The target was an Hpt domain-containing protein from Bacteroidota.

Target sequence: MHPTMNSINLDYLKLMADGDQEMELTMLEMLLTELPEEFDKMKSLHTAQDWNQLSRVSHKMKSTLAFIGNDELTRANLTIEQLTKKETPPDQDEIKTIGEMMEQFGQLLPGVLSELQKVAAEY

Starting minibinder: SPGRRPERIKERIERLKKREKRIKNVIKILEELIKGGGDNTDFPKKLLPEIKELLKENRERLKEAKAMA

A model of the two together, with the target as the first chain:
Amino acid sequence: MHPTMNSINLDYLKLMADGDQEMELTMLEMLLTELPEEFDKMKSLHTAQDWNQLSRVSHKMKSTLAFIGNDELTRANLTIEQLTKKETPPDQDEIKTIGEMMEQFGQLLPGVLSELQKVAAEY
Amino acid sequence: SPGRRPERIKERIERLKKREKRIKNVIKILEELIKGGGDNTDFPKKLLPEIKELLKENRERLKEAKAMA
């Protein structure tokens, strides 16, 4: 059992919404839609060993993760991007690390989505 | 009571005008982020049309409130 120290931080989202609760809710609802869809793409590309496209999706994920403020998701995604954006394919150790980061992301994601849903329900 | 209804409509109009200003400012910030480029542009690009829709909706609410005034 893992502690819940890896929670969300919505300070950036709230700053962007300038105190407008309907805009905050719009942003939250978009995160709830986009985050699982983007991760589903990453899972498919990882299974296909399409490192070039995985790098591109991982790169785009950065902006979504900035609004969520979970450090572990952000670090896992950064590692995936770094290991897949090189001109040469990842080696065996790098492929193992990518798989570990994909698993870590997938393990954390339900909790992060649950936290976003809780905040959205308060509006 | 007729005297209270005009005052509540005026308050609603004022709130909607302030909100329009706020939404426009958020749109400007998102547009500047997108124009500047970098790592934080993909989600702002997806978000911008949704915030523009909120602006449209707010303008319709304002139009309706003014028609009641």

All structures and effects on binding described here were computed, and none has been tested by experiment.

The first mutant combined Arg22 to Lys in the binder's first helix with Asn40 to Ser in its second. Arg22 had lain against the target's Asp18 and formed a salt bridge with Asp20, while Asn40 had only grazed the target's Lys62 and Ser63. The predicted effect was improved target engagement, and both swaps were carried forward. Lys22 traded the salt bridge for a hydrogen bond to the backbone of Asp18, and Ser40 hydrogen-bonded to the backbones of the target's His59 and Lys60. The small serine may have allowed a closer approach, though neither swap was tested alone.

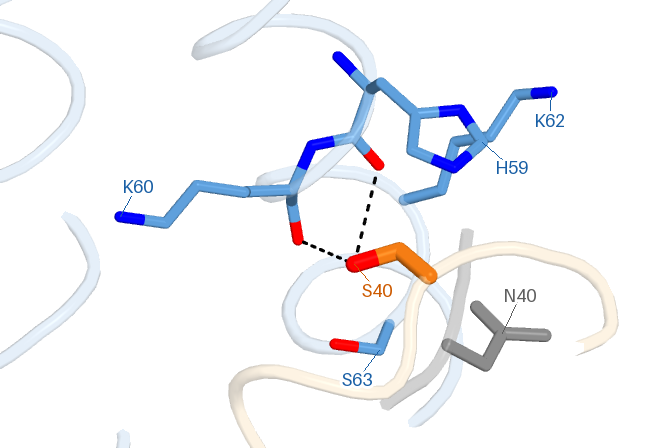
Asn40 to Ser near the target's His59, Lys60, Lys62 and Ser63, with the old side chain in gray, the new in orange and target residues in blue. The close-ups each come from a single predicted structure, whose polar contacts are dashed; the text counts only contacts that most of the models share.

Next came Arg19 to Leu in the first helix and Leu54 to Phe in the second. Arg19 had formed salt bridges with the target's Asp20 and Glu22, and Leu54 had rested on Glu22 and Met23. The model suggested that the pair left affinity far lower than before. No reliable pose emerged, so the cause was uncertain: leucine could not pair with acids, and the phenyl ring may have crowded its site.

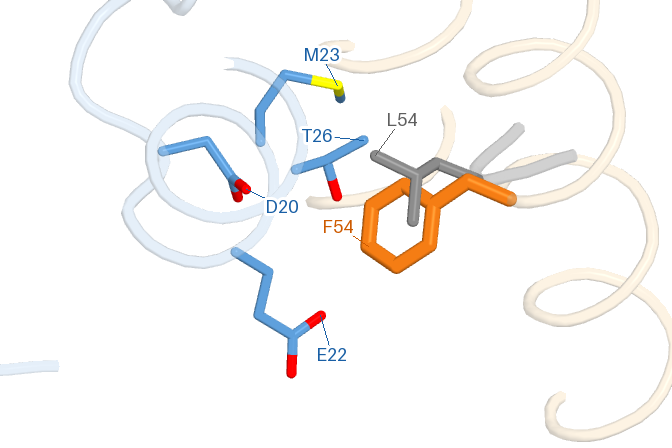
Leu54 to Phe beside the target's Asp20, Glu22, Met23 and Thr26.

Phe43 to Leu and Pro44 to Phe changed neighbors in the second helix. Phe43 had nestled among the target's Met30, Leu31, Glu34, Ser63, Thr64 and Phe67, whereas Pro44 had merely brushed Ser63. Placed in the running best, these swaps shifted predicted binding unfavorably. Phe44 reached the target's Phe67, but Leu43 lost Leu31 and Thr64. A new ring next door apparently could not make up for a less well filled pocket.

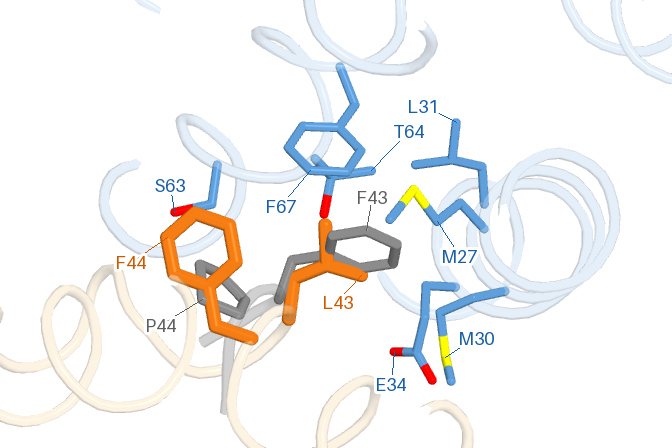
Phe43 to Leu and Pro44 to Phe, with the target's Met30, Leu31, Glu34, Ser63, Thr64 and Phe67.

Leu47 to Asn was then paired with Leu54 to Phe. In the second helix, Leu47 had covered the target's Met27, Met30 and Phe67, and Leu54 had met Glu22 and Met23. One would expect this mutant to bind far more weakly than the running best. It could not be placed with confidence. A polar amide was probably a poor match for that greasy patch, although Phe54 may have shared the blame.

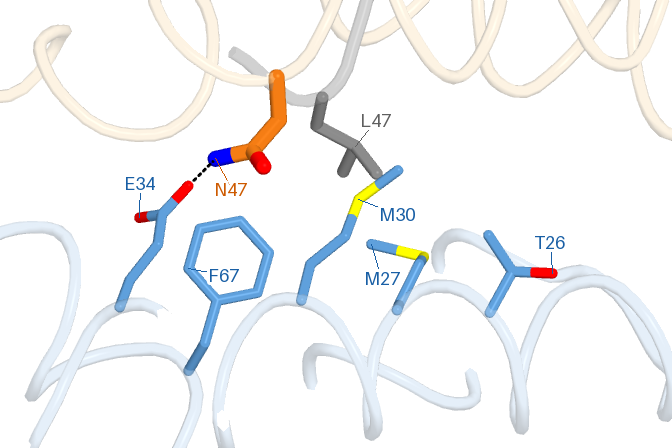
Leu47 to Asn beside the target's Thr26, Met27, Met30, Glu34 and Phe67.

Another mutant carried Arg19 to Asn and Val26 to Glu, both in the first helix. Arg19 had paired with the target's Asp20 and Glu22, and Val26 had sat against Met16 and Met23. In the model, these swaps strongly disfavored complex formation, leaving no dependable pose. Burying a carboxylate against methionines is costly, which made Glu26 a suspect, but the lost salt bridges offered a rival explanation.

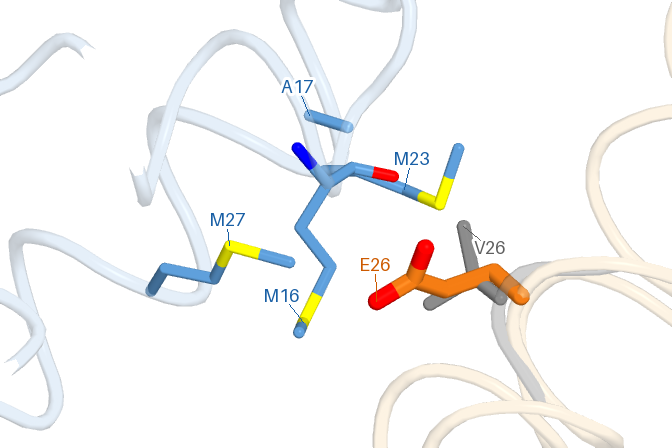
Val26 to Glu, overlaid on the earlier design's pose, with the target's Met16, Ala17, Met23 and Met27.

Arg19 to Asn was then tried alone, again removing the partner of the target's Asp20 and Glu22. Under this swap, predicted binding was essentially unaffected, and the running best stood. Asn19 hardly reached Glu22, while small shifts brought the binder's Val26 to the target's Ala17 and its Ile51 to Thr26. The salt bridges of Arg19 thus seemed dispensable, which pointed to Glu26 as the main trouble in the preceding mutant.

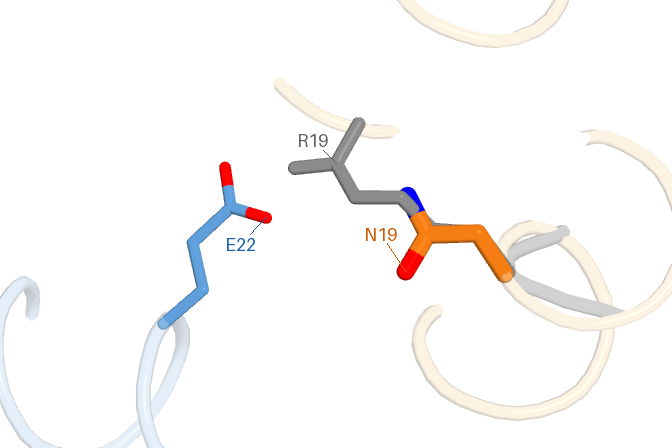
Arg19 to Asn, with the old binder overlaid on the new pose, beside the target's Glu22.

Phe43 to Leu also had a turn by itself, replacing the ring that spanned the target's pocket from Met30 and Leu31 to Thr64 and Phe67. Its computed effect was reduced engagement relative to the running best. Leu43 kept Phe67 and Ser63, including a backbone hydrogen bond to the serine, but let go of Met30, Leu31, Glu34 and Thr64. Being hydrophobic was evidently not enough, and the site seemed to need the ring's size and reach.

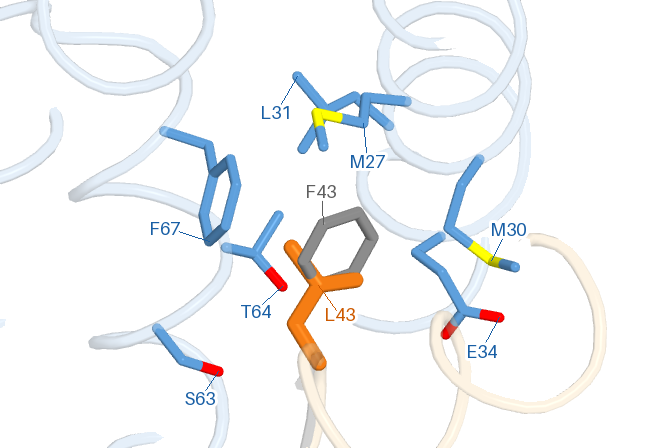
Phe43 to Leu among the target's Met27, Met30, Leu31, Glu34, Ser63, Thr64 and Phe67.

Lys22 to Arg restored a starting residue, and Leu47 to Ile accompanied it. Lys22 had hydrogen-bonded to the backbone of the target's Asp18, and Leu47 had touched Met27, Met30 and Phe67. The model suggested that affinity stayed about where it was, and neither swap was kept. Arg22 regained its salt bridge to Asp20, and Ile47 held Met27 and Phe67 while losing Met30. Each swap preserved the chemistry of its position, which probably explained the tolerance.

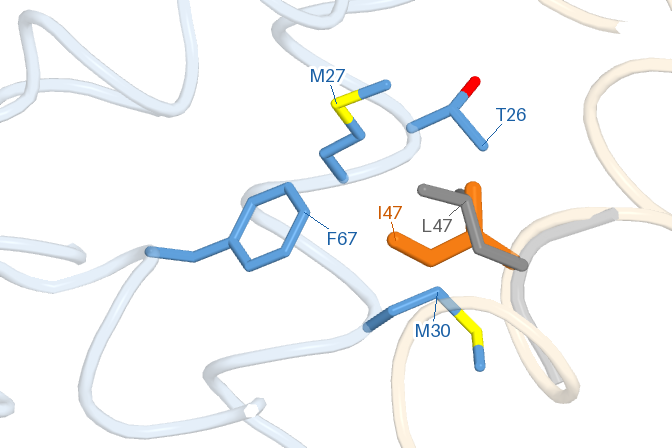
Leu47 to Ile beside the target's Thr26, Met27, Met30 and Phe67.

Glu50 to Asp shortened a second-helix side chain that had leaned on the target's Met30. When placed in the running best, it moved predicted binding in the unfavorable direction. Asp50 only skimmed the target's Thr26 and Met30, and the binder's Leu47 lost Met30 and Phe67. Since the charge was unchanged, length likely mattered: glutamate's extra carbon could cover the methionine while holding the charge farther out.

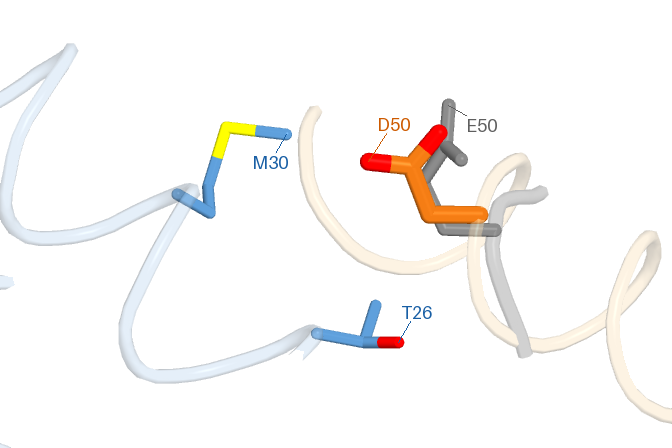
Glu50 to Asp near the target's Thr26 and Met30.

The next mutant joined Ile29 to Ala with Phe43 to Tyr. Ile29, in the first helix, had contacted the target's Met16, and Phe43 had filled the pocket by Leu31 and Phe67. The pair was expected to bind more weakly than the running best. Ala29 scarcely reached Met16. Tyr43 kept most of the ring's contacts, lost Glu34 and added a hydrogen bond to the backbone of the target's Met27. That bond may not have repaid the burial of a hydroxyl, or the trimmed Ile29 may have been responsible.

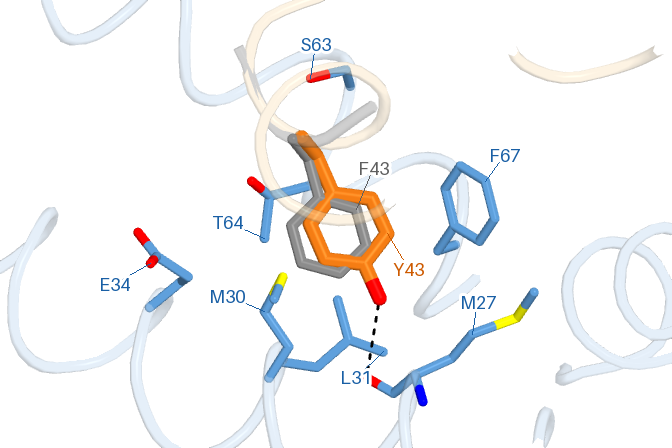
Phe43 to Tyr among the target's Met27, Met30, Leu31, Glu34, Ser63, Thr64 and Phe67.

Leu30 to Ile came together with Leu47 to Gly. Leu30, in the first helix, had no consistent target contact in the running best, while Leu47 had lain across the target's Met27, Met30 and Phe67. Complex formation was predicted to be heavily disfavored, and no credible pose was found. Glycine removed the hydrophobic side chain and tends to destabilize helices, making it the likelier cause.

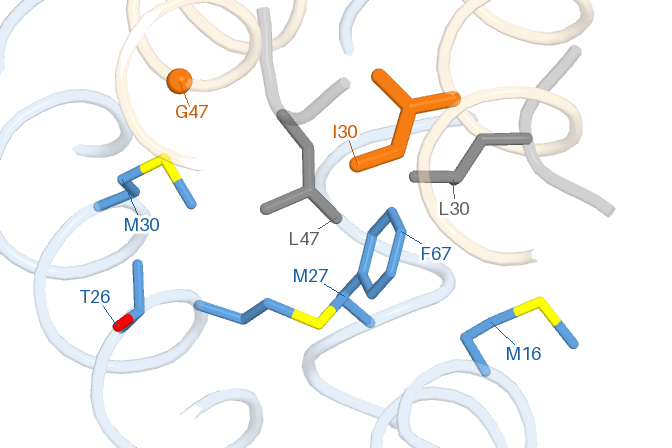
Leu47 to Gly and Leu30 to Ile, with the target's Met16, Thr26, Met27, Met30 and Phe67.

Pro44 to Glu replaced a second-helix residue that had made only glancing contact with the target's Ser63. Under this swap, modeled binding was better, and the mutant became the running best. Glu44 lay against the target's Phe67, and the binder's Leu30 and Leu33 settled on Met16. Touching Phe67 may not have been the whole story, since Phe44 had done so too. Glutamate also supplied the backbone NH that proline lacks, and may have let the helix seat more comfortably.

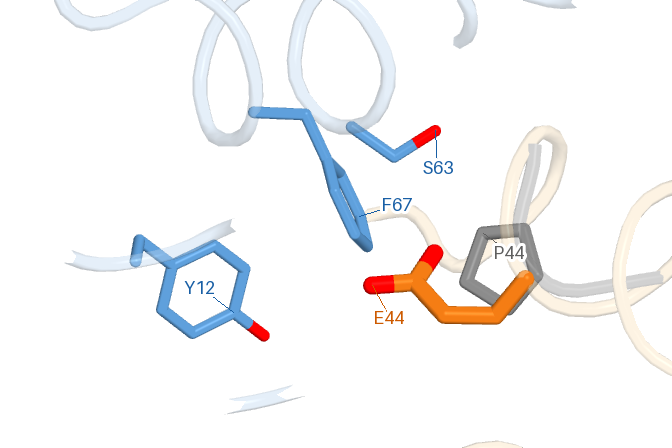
Pro44 to Glu near the target's Tyr12, Ser63 and Phe67.

Leu30 to Met and Leu47 to Gln followed. Leu30 now touched the target's Met16, and Leu47 still touched Met27, Met30 and Phe67. Computed engagement was greatly reduced relative to the running best. Both new residues kept those partners, and only the contact between the binder's Ile29 and Met16 disappeared, so contacts alone did not explain the drop. Most plausibly, the amide of Gln47 paid to shed its water against a nonpolar surface, echoing the mutant with Asn47.

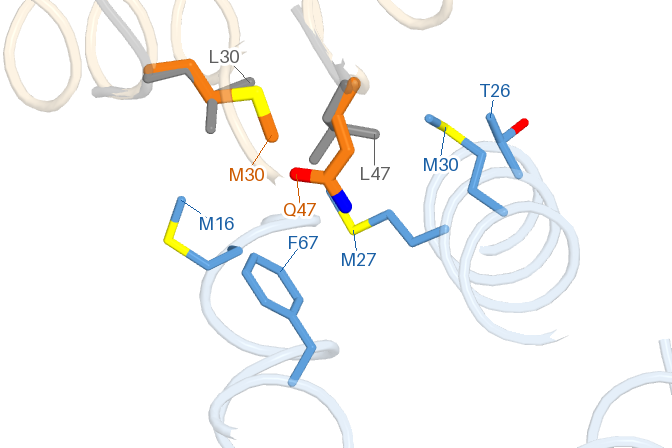
Leu47 to Gln and Leu30 to Met, with the target's Met16, Thr26, Met27, Met30 and Phe67.

Ser40 to Asp and Asp42 to His altered the early part of the second helix. Ser40 had hydrogen-bonded to the backbones of the target's His59 and Lys60, and Asp42 had rested on Lys60 with a backbone hydrogen bond to Ser63. The model put affinity about where it had been, so the running best was retained. Asp40 hydrogen-bonded to His59, and His42 reproduced the contacts of Asp42. This polar edge seemed accommodating, perhaps because the bond at position 42 relied on the main chain.

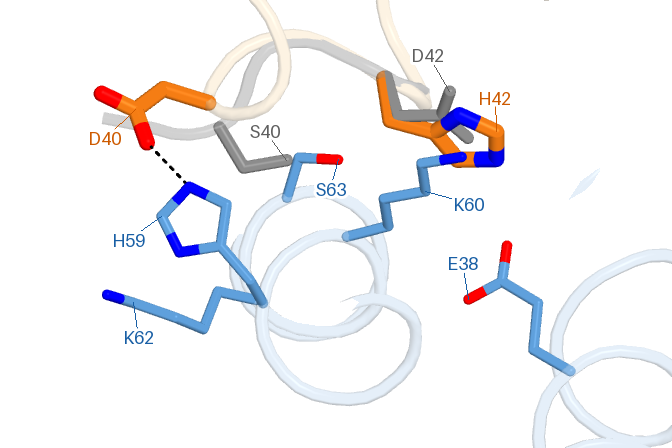
Ser40 to Asp and Asp42 to His, with the target's Glu38, His59, Lys60, Lys62 and Ser63.

Ile23 to Lys and Glu50 to Lys put a lysine in each helix. Ile23 had touched the target's Met23, and Glu50 its Met30. Placed in the running best, the pair shifted predicted binding favorably, and both were carried forward. Lys23 kept Met23 and formed salt bridges with the target's Asp20 and Glu22, as the binder's Arg19 withdrew from Asp20. Lys50 lay along the target's Thr26 and Met30. Lysine probably suited both sites by offering a long nonpolar stem and a positive tip to an acidic face, though the credit could not be divided.

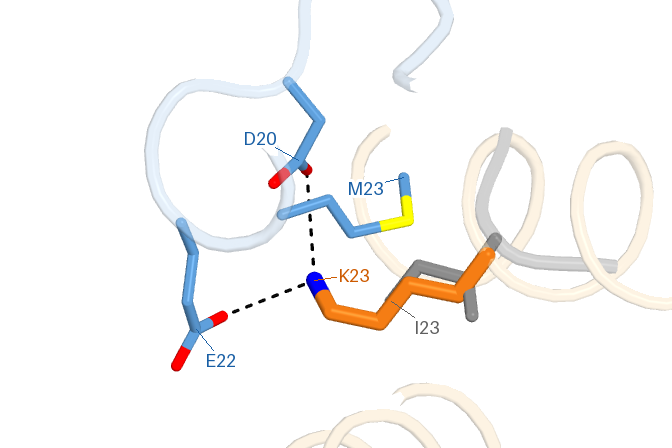
Ile23 to Lys beside the target's Asp20, Glu22 and Met23.

Asp39 to His changed a residue near the start of the second helix that had only just reached the target's His59. One would expect this mutant to bind about as tightly as the running best, and it was not adopted. His39 made no lasting contact, suggesting that the position lay too far out to matter much.

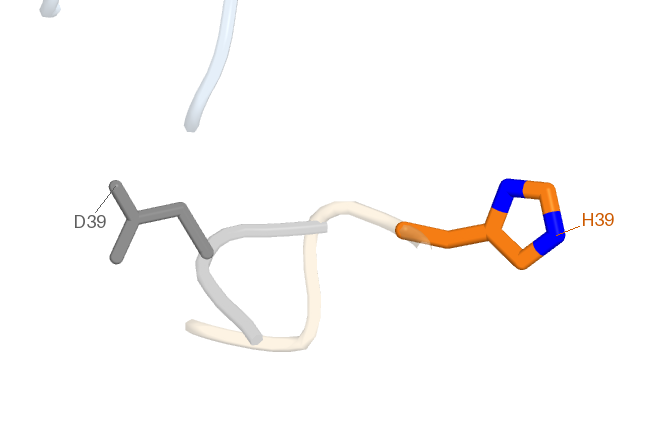
Asp39 to His, with the old binder overlaid on the new pose and no target residue close enough to draw.

Val26 to Ile was combined with Phe43 to Ser. Val26 had sat on the target's Ala17 and Met23, and Phe43 against Met30, Leu31, Ser63, Thr64 and Phe67. By prediction, the swaps sharply disfavored complex formation, and no trustworthy pose remained. Serine would have left the pocket largely empty. Because even leucine had fallen short there, Ser43 was a likelier cause than the conservative Ile26.

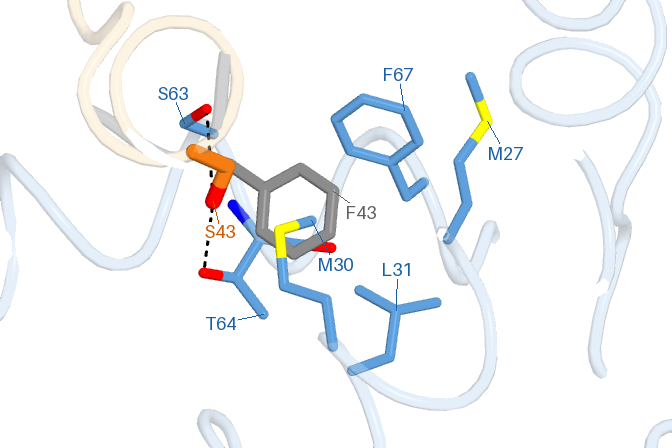
Phe43 to Ser among the target's Met27, Met30, Leu31, Ser63, Thr64 and Phe67.

Leu54 to Val shortened the second-helix residue lying on the target's Glu22 and Met23. Under this swap, predicted binding was worse. Val54 kept both partners, and small gains and losses along the first helix gave no clear explanation. Valine may have fitted less snugly, and its branching next to the backbone suits a helix less well than leucine does.

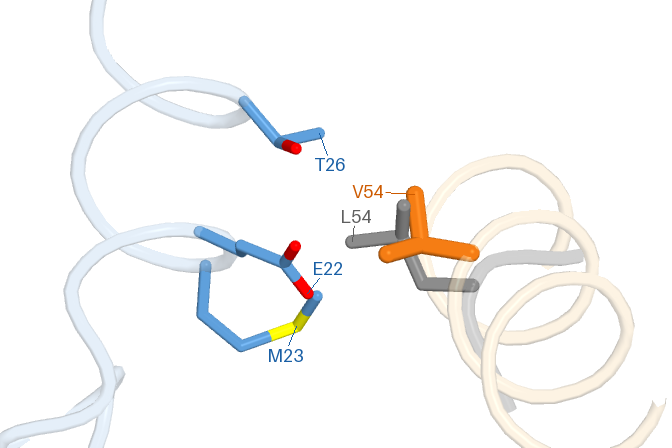
Leu54 to Val beside the target's Glu22, Met23 and Thr26.

The best design overall carried Arg22 to Lys, Ile23 to Lys, Asn40 to Ser, Pro44 to Glu and Glu50 to Lys. It had a confidently modeled interface and was predicted to bind far better than the starting design.

Final sequence: SPGRRPERIKERIERLKKREKKKKNVIKILEELIKGGGDSTDFEKKLLPKIKELLKENRERLKEAKAMA

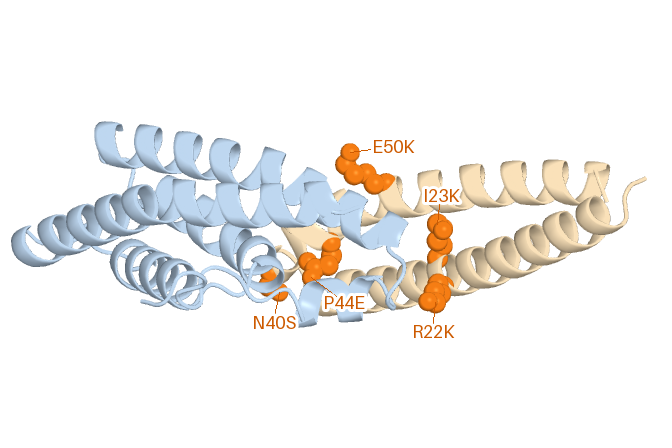
The whole final complex, with the target in pale blue, the binder in pale orange and the side chains that differ from the start as orange spheres.

Taken together, the predictions favored a hydrophobic center on the binder: Phe43 in the pocket by the target's Leu31, Thr64 and Phe67, leucine or isoleucine at 47 over Met27, and Val26 and Leu54 against Met23. Around it, they favored glutamate over proline at binder position 44 and a long side chain at 50, along the target's Met30. Lysines at 23 and 50 were favored as a pair, with Lys23 reaching the target's acidic Asp20 and Glu22. Binder positions 19, 22, 39, 40 and 42 appeared to tolerate other polar residues.

The predictions argued against smaller side chains at binder positions 43, 50 and 54. On the evidence of paired swaps, they also argued against a polar residue or glycine at 47, an acid at 26 and, less certainly, phenylalanine at 54.